# Fitting a nanobody to elongation factor 1-beta

How can one binder cover exposed hydrophobic side chains while accommodating the charges around them? That was the problem posed by a site on elongation factor 1-beta from Thermococci, where a loop phenylalanine and several nonpolar strand residues lay among acidic side chains and an arginine. The structures and binding effects described here, however plausible, were computed rather than measured.

Target sequence: MSDFNLVGVIRVMPTDPDVNLDELEEKLKKVIPEKYGLAKVEREPIAFGLVALKFYVLGRDEEGYSFDEVAEKFEEVENVESAEVETVSRI

Starting nanobody: EVQLVESGGGLVQPGRSLTLSCAASGFQEPIPAEGWYRQAPGKQRELVAAIMKNGINYADSVKGRFTISRDNAKNSIYLQMNSLRPEDTALYYCAATELKEVESTYWGQGTQVTVSS

Structure prediction before any mutation:
């Protein structure tokens, strides 16, 4: 239960550079299902003033865990243009 | 393969005008964010002008002098540069960002603009 063995990096692109990233980050944290963990959130400047949020989501290599499921929930949040699983790594 | 090709740079006198063009190819979807950056020797690359869904944005130093535009049929953007100053001397880059891709920003090779007496 407390032993996560996977990290999925989910990259979230906001809709425009005027989006409040602090507020978006907090909204996205609340959407992560309780069975997952969250190691950190990083900010990646892209271009044109756009900044991506990278969520390091913790999960398990077993049925019932899907980083794509979390990314899909992220895409339903206001001010999210896209959310995609960038990498999955064993930890 | 995504490609951005700039053209239109050159040597001009202060106060003159120049138009830069950037042709884009290889994109699968309409480009949601694109524009121009510039870099002078010894300085950081800086945003000049951008076209995005929420509008057009210009650097303060070029407002009123530069105009960015897009021709959707030719999949090209343009930078009209009027009242050029020596401080506008730089290598100008076209850039485009696909917001739904993991590797999201593409750059051209740049075109030199030199403003000198």
């Amino acid at each position: 239960m407390s032993d996560f063995n996977l990290v999925g990096v989910i990259r979230v692109m906001p809709t425009d550079p005027d989006v409040n990233l602090d507020e978006l980050e907090e909204k996205l944290k609340k959407v992560i299902p309780e069975k997952y963990g969250l190691a950190k959130v990083e900010r990646e400047p892209i271009a044109f003033g756009l900044v991506a949020l990278k969520f390091y989501v913790l999960g398990r290599d077993e049925e019932g865990y899907s980083f794509d499921e979390v990314a899909e929930k992220f895409e339903e949040v206001e001010n999210v243009e896209s959310a995609e699983v960038e990498t999955v790594s064993r930890i | 393969e995504v490609q951005l090709v700039e053209s239109g740079g050159g040597l001009v006198q202060p106060g003159r005008s120049l138009t830069l063009s950037c042709a884009a190819s290889g994109f699968q979807e309409p480009i949601p964010a694109e524009g121009w950056y510039r870099q002078a020797p010894g300085k950081q690359r800086e945003l000049v002008a951008a076209i995005m869904k929420n509008g057009i944005n210009y650097a303060d130093s070029v407002k009123g002098r530069f105009t960015i535009s897009r021709d959707n049929a030719k999949n090209s953007i343009y930078l009209q540069m009027n009242s050029l100053r020596p401080e506008d001397t730089a290598l100008y880059y076209c850039a485009a960002t696909e917001l739904k891709e993991v590797e999201s920003t593409y750059w051209g090779q740049g075109t030199q603009v030199t403003v000198s007496s």

Residues are numbered sequentially along each chain, without an antibody numbering scheme. Initially, the binder's Ala33, Tyr37, Leu47, Ala50, Ala95 and Thr97 surrounded target Phe48, and Tyr37 also hydrogen-bonded to its backbone. A script made each mutant from the best design so far, called the parent.

## Mutant 1

The binder's lysine 53 was changed to arginine and serine 104 to glutamine. Lys53, in CDR2, had formed a salt bridge with target Glu81, while Ser104, in CDR3, had hydrogen-bonded to target Arg11. The pair likely disfavored complex formation and was dropped. No reliable binding geometry emerged, so a poor fit of the longer side chains was only a guess.

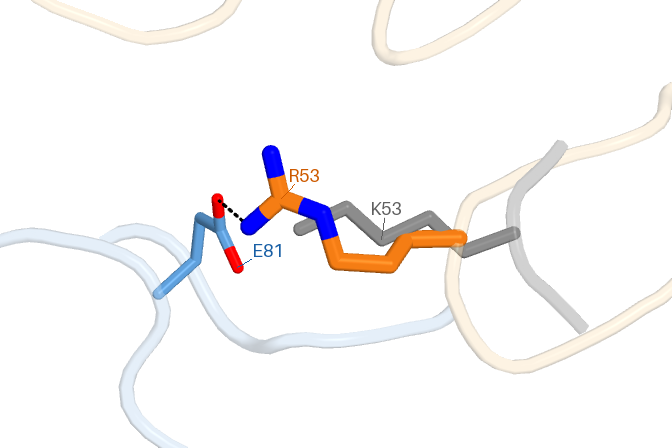
Lysine 53 to arginine near target Glu81, with the old side chain gray, the new one orange and the target blue. Only one of the repeated predictions is pictured each time, with dashes for its possible hydrogen bonds; the description keeps to bonds found in a majority of the models.

## Mutant 2

Proline 32 to phenylalanine in CDR1 accompanied threonine 97 to isoleucine in CDR3. Pro32 had lacked a consistent partner, and Thr97 had rested against target Phe48. For this variant, predicted binding strength grew, making it the parent.

Phe32 reached target Met13, Leu50 and Glu81, while Ile97 stayed against Phe48. The binder shifted, gaining CDR2 contacts along target Thr15 to Pro17 and losing CDR3 hydrogen bonds to target Arg11. Extra nonpolar burial probably outweighed the losses, though neither mutation was tested alone.

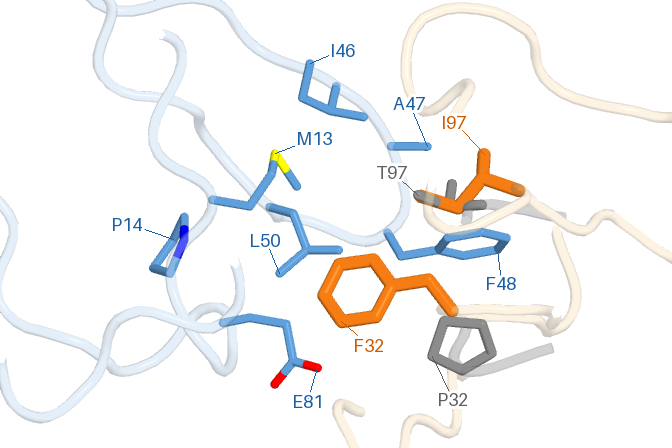
Proline 32 to phenylalanine and threonine 97 to isoleucine, with target Met13, Phe48, Leu50 and Glu81.

## Mutant 3

Glycine 35 to methionine altered a CDR1 residue that had only grazed target Phe48. When it was introduced, predicted binding declined steeply, and the parent was kept. The complex could not be modelled with confidence. Glycine probably left room for the target's ring and the binder residues around it.

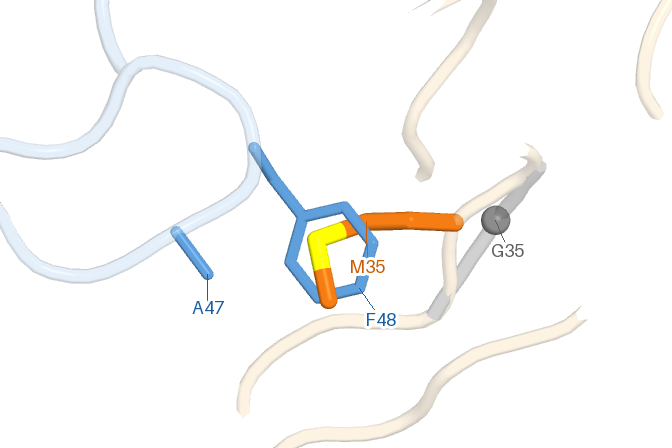
Glycine 35 to methionine, overlaid on the parent's pose beside target Ala47 and Phe48.

## Mutant 4

Alanine 33 in CDR1 and glutamate 103 in CDR3 were both changed to tryptophan. Ala33 had touched target Phe48, and Glu103 had paired with target Arg11 while lying near the like-charged Glu86. The combination likely disfavored complex formation strongly and was discarded. No dependable pose was found, although crowding around Phe48 was a plausible cause.

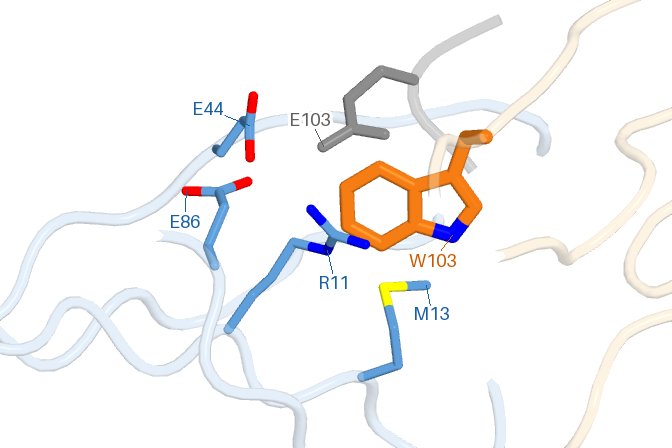
Glutamate 103 to tryptophan, overlaid on the parent's pose near target Arg11, Met13, Glu44 and Glu86.

## Mutant 5

Glutamate 103 to tryptophan returned, now with isoleucine 97 to valine. The old residues had engaged target Arg11 and Phe48, respectively. For this variant, predicted binding strength persisted, and the parent stayed.

Trp103 lay against target Arg11, Val12 and Met13, and Val97 against target Ile46 and Phe48. New packing may have offset the lost salt bridge. Tolerance of Trp103 here also cast suspicion on Trp33 in the previous mutant.

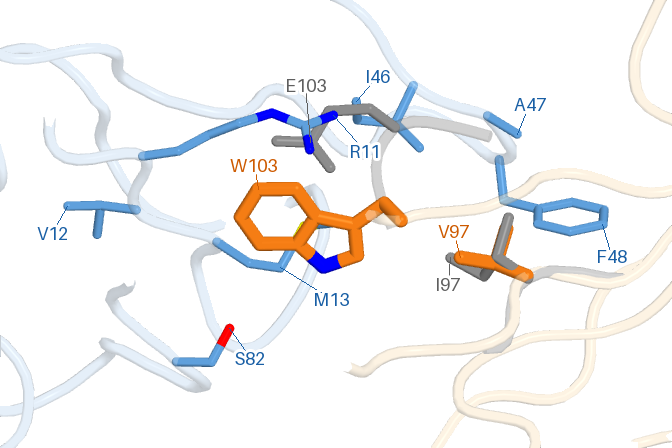
Glutamate 103 to tryptophan and isoleucine 97 to valine near target Arg11, Met13, Ile46 and Phe48, with the parent overlaid on the new pose.

## Mutant 6

Glycine 55 to arginine in CDR2 came with glutamate 101 to phenylalanine in CDR3. Neither old residue had held a steady target contact in the parent. With both introduced, modelled binding improved, and this became the parent.

Arg55 packed against target Asp16 and formed a salt bridge with it, whereas Phe101 found no lasting partner. The new charge pair may have helped, but so might removing a negative charge from a binder facing an acidic site.

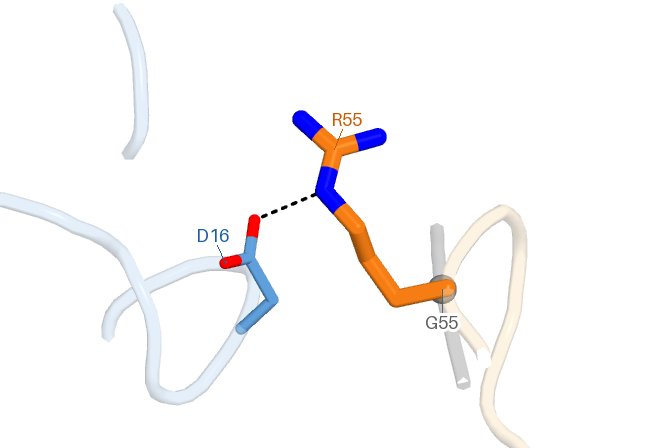
Glycine 55 to arginine beside target Asp16.

## Mutant 7

Asparagine 57 and valine 102 were each changed to isoleucine, and glutamate 103 to glycine. Asn57, in CDR2, had brushed target Pro17 and Asp18; Val102 had covered target Arg11, Met13 and Ile46; and Glu103 had paired with Arg11. The set likely left complex formation about unchanged and was not adopted.

Ile57 and Gly103 made only glancing contacts, and Ile102 met target Arg11 and Glu86. Added packing by binder Phe32 and Ile97 perhaps compensated for the missing salt bridge.

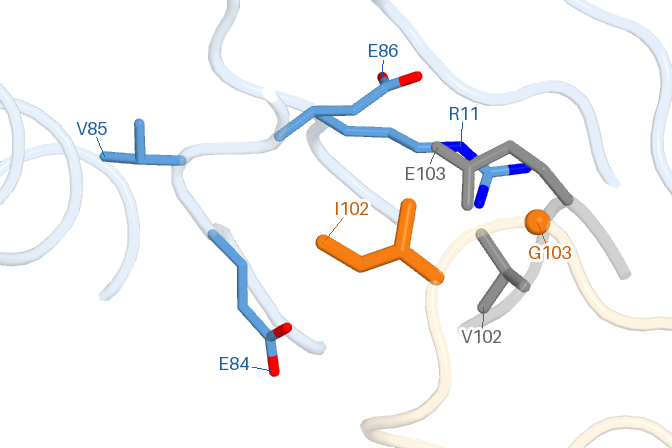
Valine 102 to isoleucine and glutamate 103 to glycine near target Arg11 and Glu86, with the parent overlaid on the new pose.

## Mutant 8

In CDR3, leucine 99 was changed to serine and lysine 100 to proline. Leu99 had leaned on target Glu81, while Lys100 had scarcely reached target Glu84. For this variant, expected binding strength shrank, so the parent remained.

Pro100 touched target Met13 and Ser82 and made a backbone hydrogen bond to Arg11. However, Ser99 had no steady partner, binder Val102 lost packing and binder Glu103 lost its salt bridge. The loop had apparently rearranged at a net cost.

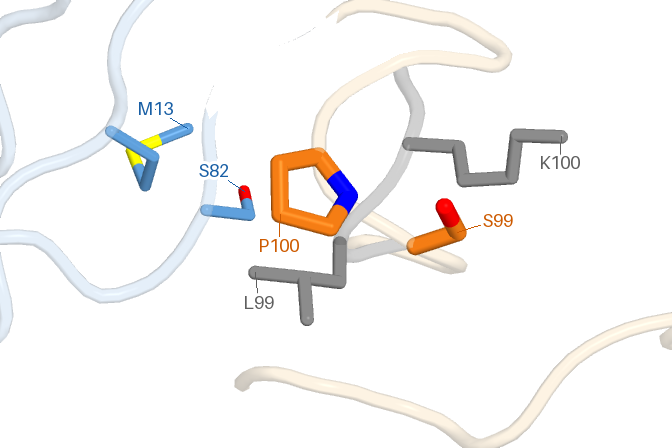
Leucine 99 to serine and lysine 100 to proline near target Met13 and Ser82, with the parent overlaid on the new pose.

## Mutant 9

This mutant combined phenylalanine 32 to methionine, alanine 33 to leucine and alanine 95 to valine. Phe32 had covered target Met13, Leu50 and Glu81, and both alanines had bordered target Phe48. When these entered the parent, predicted binding fell sharply, and none was kept. Without a trustworthy pose the cause was uncertain, but the larger replacements for alanine may have narrowed the pocket.

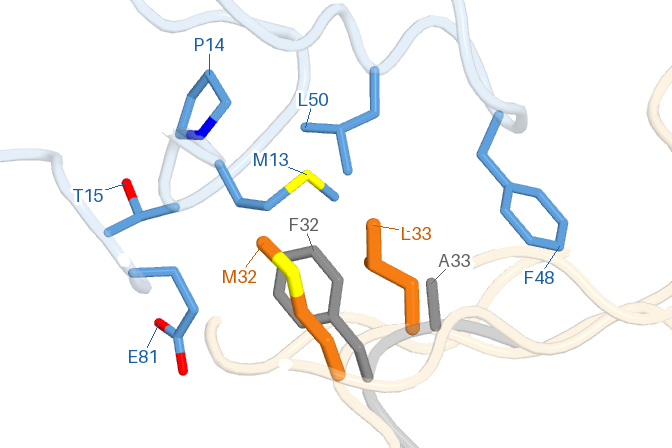
Phenylalanine 32 to methionine and alanine 33 to leucine, with target Met13, Phe48, Leu50 and Glu81.

## Mutant 10

Isoleucine 97 to methionine and glutamate 103 to arginine replaced a neighbor of target Phe48 and the salt-bridge partner of target Arg11. Together they likely disfavored complex formation, leaving the parent in place.

Met97 spread across target Ile46, Ala47, Phe48 and Leu50, but Arg103 brought its positive charge against Arg11. Since earlier mutants had tolerated losing that salt bridge, repulsion was a reasonable suspect, though methionine could also have contributed.

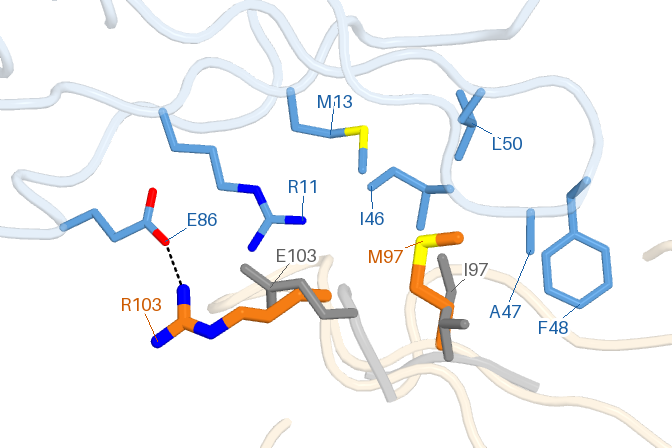
Isoleucine 97 to methionine and glutamate 103 to arginine, with target Arg11, Ile46, Phe48 and Glu86.

## Mutant 11

Phenylalanine 32 and arginine 55 were both changed to tyrosine, and isoleucine 97 to leucine. On the target, Phe32 had contacted Met13, Leu50 and Glu81, Arg55 had paired with Asp16, and Ile97 had touched Phe48. For this variant, computed binding strength grew greatly, and it became the parent.

Tyr32 kept the ring's packing and added a hydrogen bond to the backbone of target Pro14. Tyr55 lay along target Asp16, Pro17 and Asp18, hydrogen-bonding to the last. Leu97 reached target Ile46, Ala47 and Phe48. Tyrosine's ability to cover surface while satisfying a polar partner probably suited this site, although the three mutations shared the result.

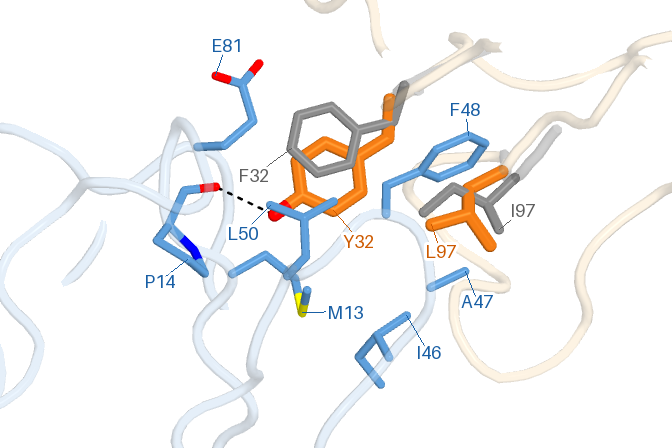
Phenylalanine 32 to tyrosine and isoleucine 97 to leucine, with target Met13, Pro14, Ile46 and Phe48.

## Mutant 12

Alanine 50 to tyrosine enlarged a CDR2 residue that had touched target Phe48. When it was introduced, predicted binding improved, and the mutation was carried forward. Binder Tyr50 contacted both Phe48 and Leu50 of the target. This side of the pocket seemingly had room for a ring that extended the hydrophobic contact.

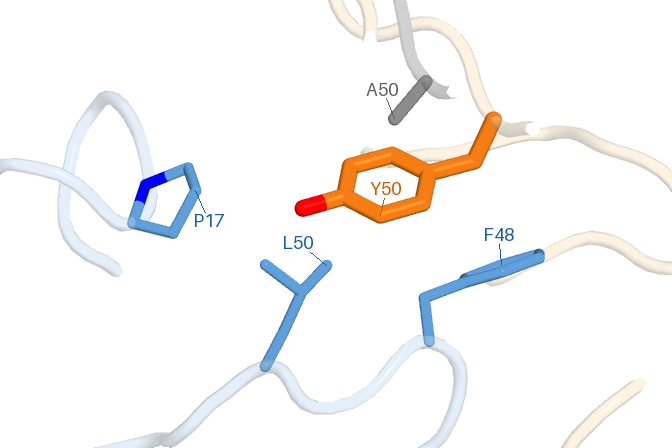
Alanine 50 to tyrosine among target Pro17, Phe48 and Leu50.

## Mutant 13

Tyrosines 32 and 55 were changed to leucine, and glycine 35 to glutamate. Besides packing, the tyrosines had hydrogen-bonded to target Pro14 and Asp18, while Gly35 had skimmed target Phe48. The changes likely disfavored complex formation severely and were rejected. No convincing complex was obtained. Losing both hydroxyl-bearing rings could have been responsible, as could placing a charge in a nonpolar pocket.

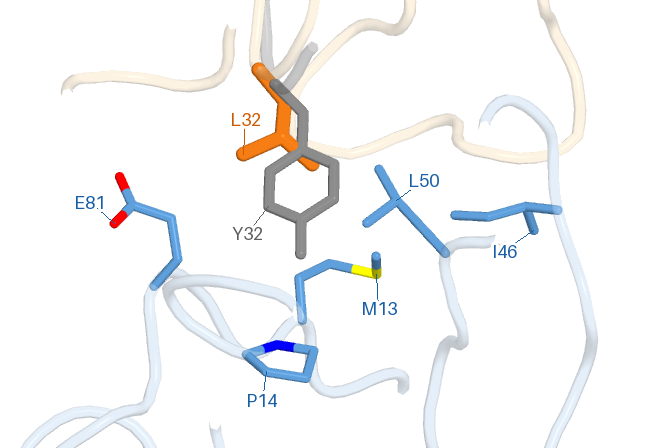
Tyrosine 32 to leucine, overlaid on the parent's pose near target Met13, Pro14, Leu50 and Glu81.

## Mutant 14

Tyrosine 55 was changed back to arginine, replacing the ring that had spanned target Asp16 to Asp18. For this variant, predicted binding strength shrank markedly, so tyrosine stayed.

Arg55 touched target Asp16 and formed a salt bridge with Asp18, but no longer covered Pro17. This single mutation showed that Tyr55 mattered in the model. Even on an acidic loop, ring packing with a hydrogen bond was apparently worth more than a charge pair, which must compete with water.

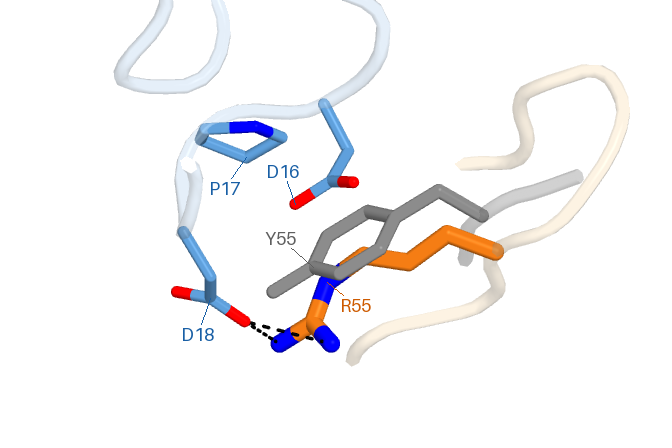
Tyrosine 55 to arginine beside target Asp16, Pro17 and Asp18.

## Mutant 15

Tyrosine 55 to valine was paired with glutamate 103 to asparagine. Tyr55 had covered the same acidic loop, while Glu103 had sat near the negative charge of target Glu86. With both introduced, expected binding declined, and the parent was retained.

Asn103 hydrogen-bonded to Glu86, and Val55 kept target Asp16 and Pro17 but lost Asp18. Valine's short reach and missing hydroxyl probably cost more than asparagine could recover.

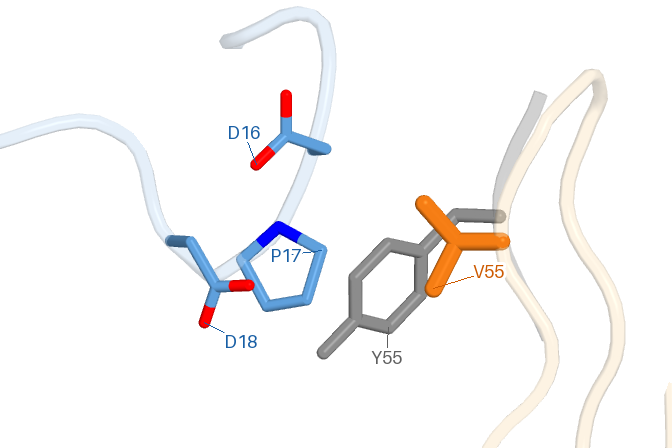
Tyrosine 55 to valine beside target Asp16, Pro17 and Asp18.

## Mutant 16

Tyrosine 50 to tryptophan and alanine 95 to methionine altered two neighbors of target Phe48, the first of which had also touched target Leu50. The pair likely disfavored complex formation by a wide margin and was set aside.

Both new residues still met Phe48, and Trp50 added target Pro17. Yet hydrogen bonds from binder Tyr37 to target Phe48 and from binder Lys100 to target Arg11 disappeared, suggesting that the extra bulk disturbed how the target was seated.

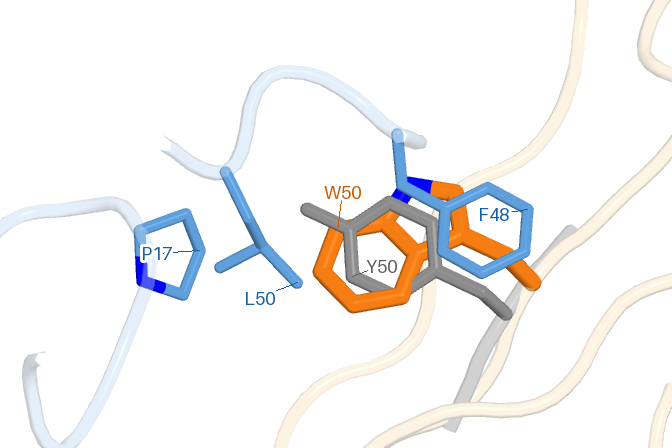
Tyrosine 50 to tryptophan among target Pro17, Phe48 and Leu50.

## Mutant 17

Glycine 35 to arginine joined tyrosine 50 to glutamate and glutamate 103 to methionine. On the target, Gly35 had grazed Phe48, Tyr50 had covered Phe48 and Leu50, and Glu103 had neighbored Glu86. For this variant, modelled binding strength shrank greatly, and the parent stood.

Met103 packed against target Arg11, Met13 and Ile46, while Glu50 hardly reached Phe48. Arg35 touched Phe48 and hydrogen-bonded to its backbone, but binder Tyr37 and Leu47 lost their hold on it. Filling position 35 and removing the ring at 50 had probably disrupted the pocket.

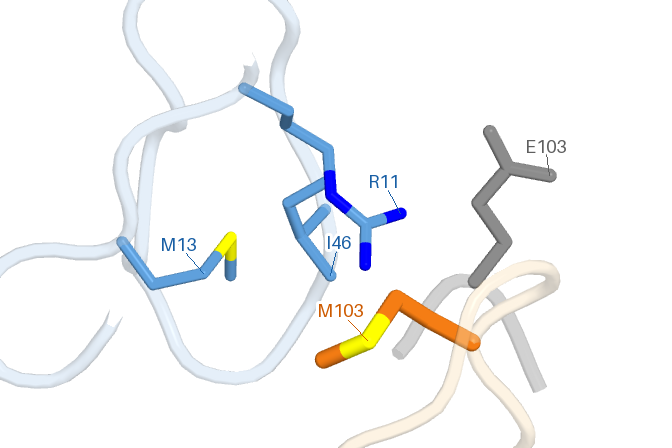
Glutamate 103 to methionine near target Arg11, Met13 and Ile46, with the parent overlaid on the new pose.

## What this target wanted from a binder

The best design was mutant 12, predicted to bind far better than the start and with a confidently modelled interface. It had acquired Tyr32, Tyr50, Tyr55, Leu97 and Phe101.

Final nanobody: EVQLVESGGGLVQPGRSLTLSCAASGFQEPIYAEGWYRQAPGKQRELVAYIMKNYINYADSVKGRFTISRDNAKNSIYLQMNSLRPEDTALYYCAALELKFVESTYWGQGTQVTVSS

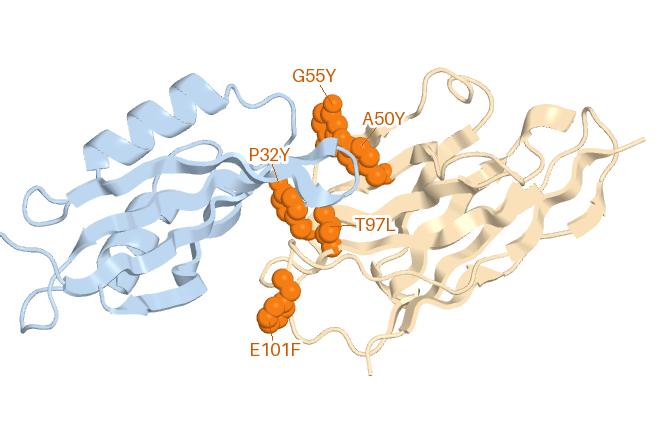
The final complex, with the target pale blue, the binder pale orange and side chains that differ from the start as orange spheres.

The predictions favored a nonpolar pocket with enough room for target Phe48. On the binder, that meant glycine at 35, alanines at 33 and 95, and larger walls from Tyr37, Leu47, Tyr50 and Leu97, with Tyr37 hydrogen-bonding to the target backbone. The case for staying small was direct at 35, but rested on combined mutations at 33 and 95.

Beside the pocket, they favored rings that could also hydrogen-bond: binder Tyr32 at target Met13 and Pro14, and most clearly binder Tyr55 along target Asp16 to Asp18. Binder Lys53 supplied a salt bridge to target Glu81, while binder Leu99, Lys100 and Val102 held the target's strands through packing and a backbone hydrogen bond. Binder position 103 appeared more permissive, and Phe101 had no evident contact role.

The predictions argued against crowding the pocket or putting charge in it, and more tentatively against a positive charge beside target Arg11. They also disfavored trading the ring at binder position 55 for a salt bridge, however acidic the facing loop.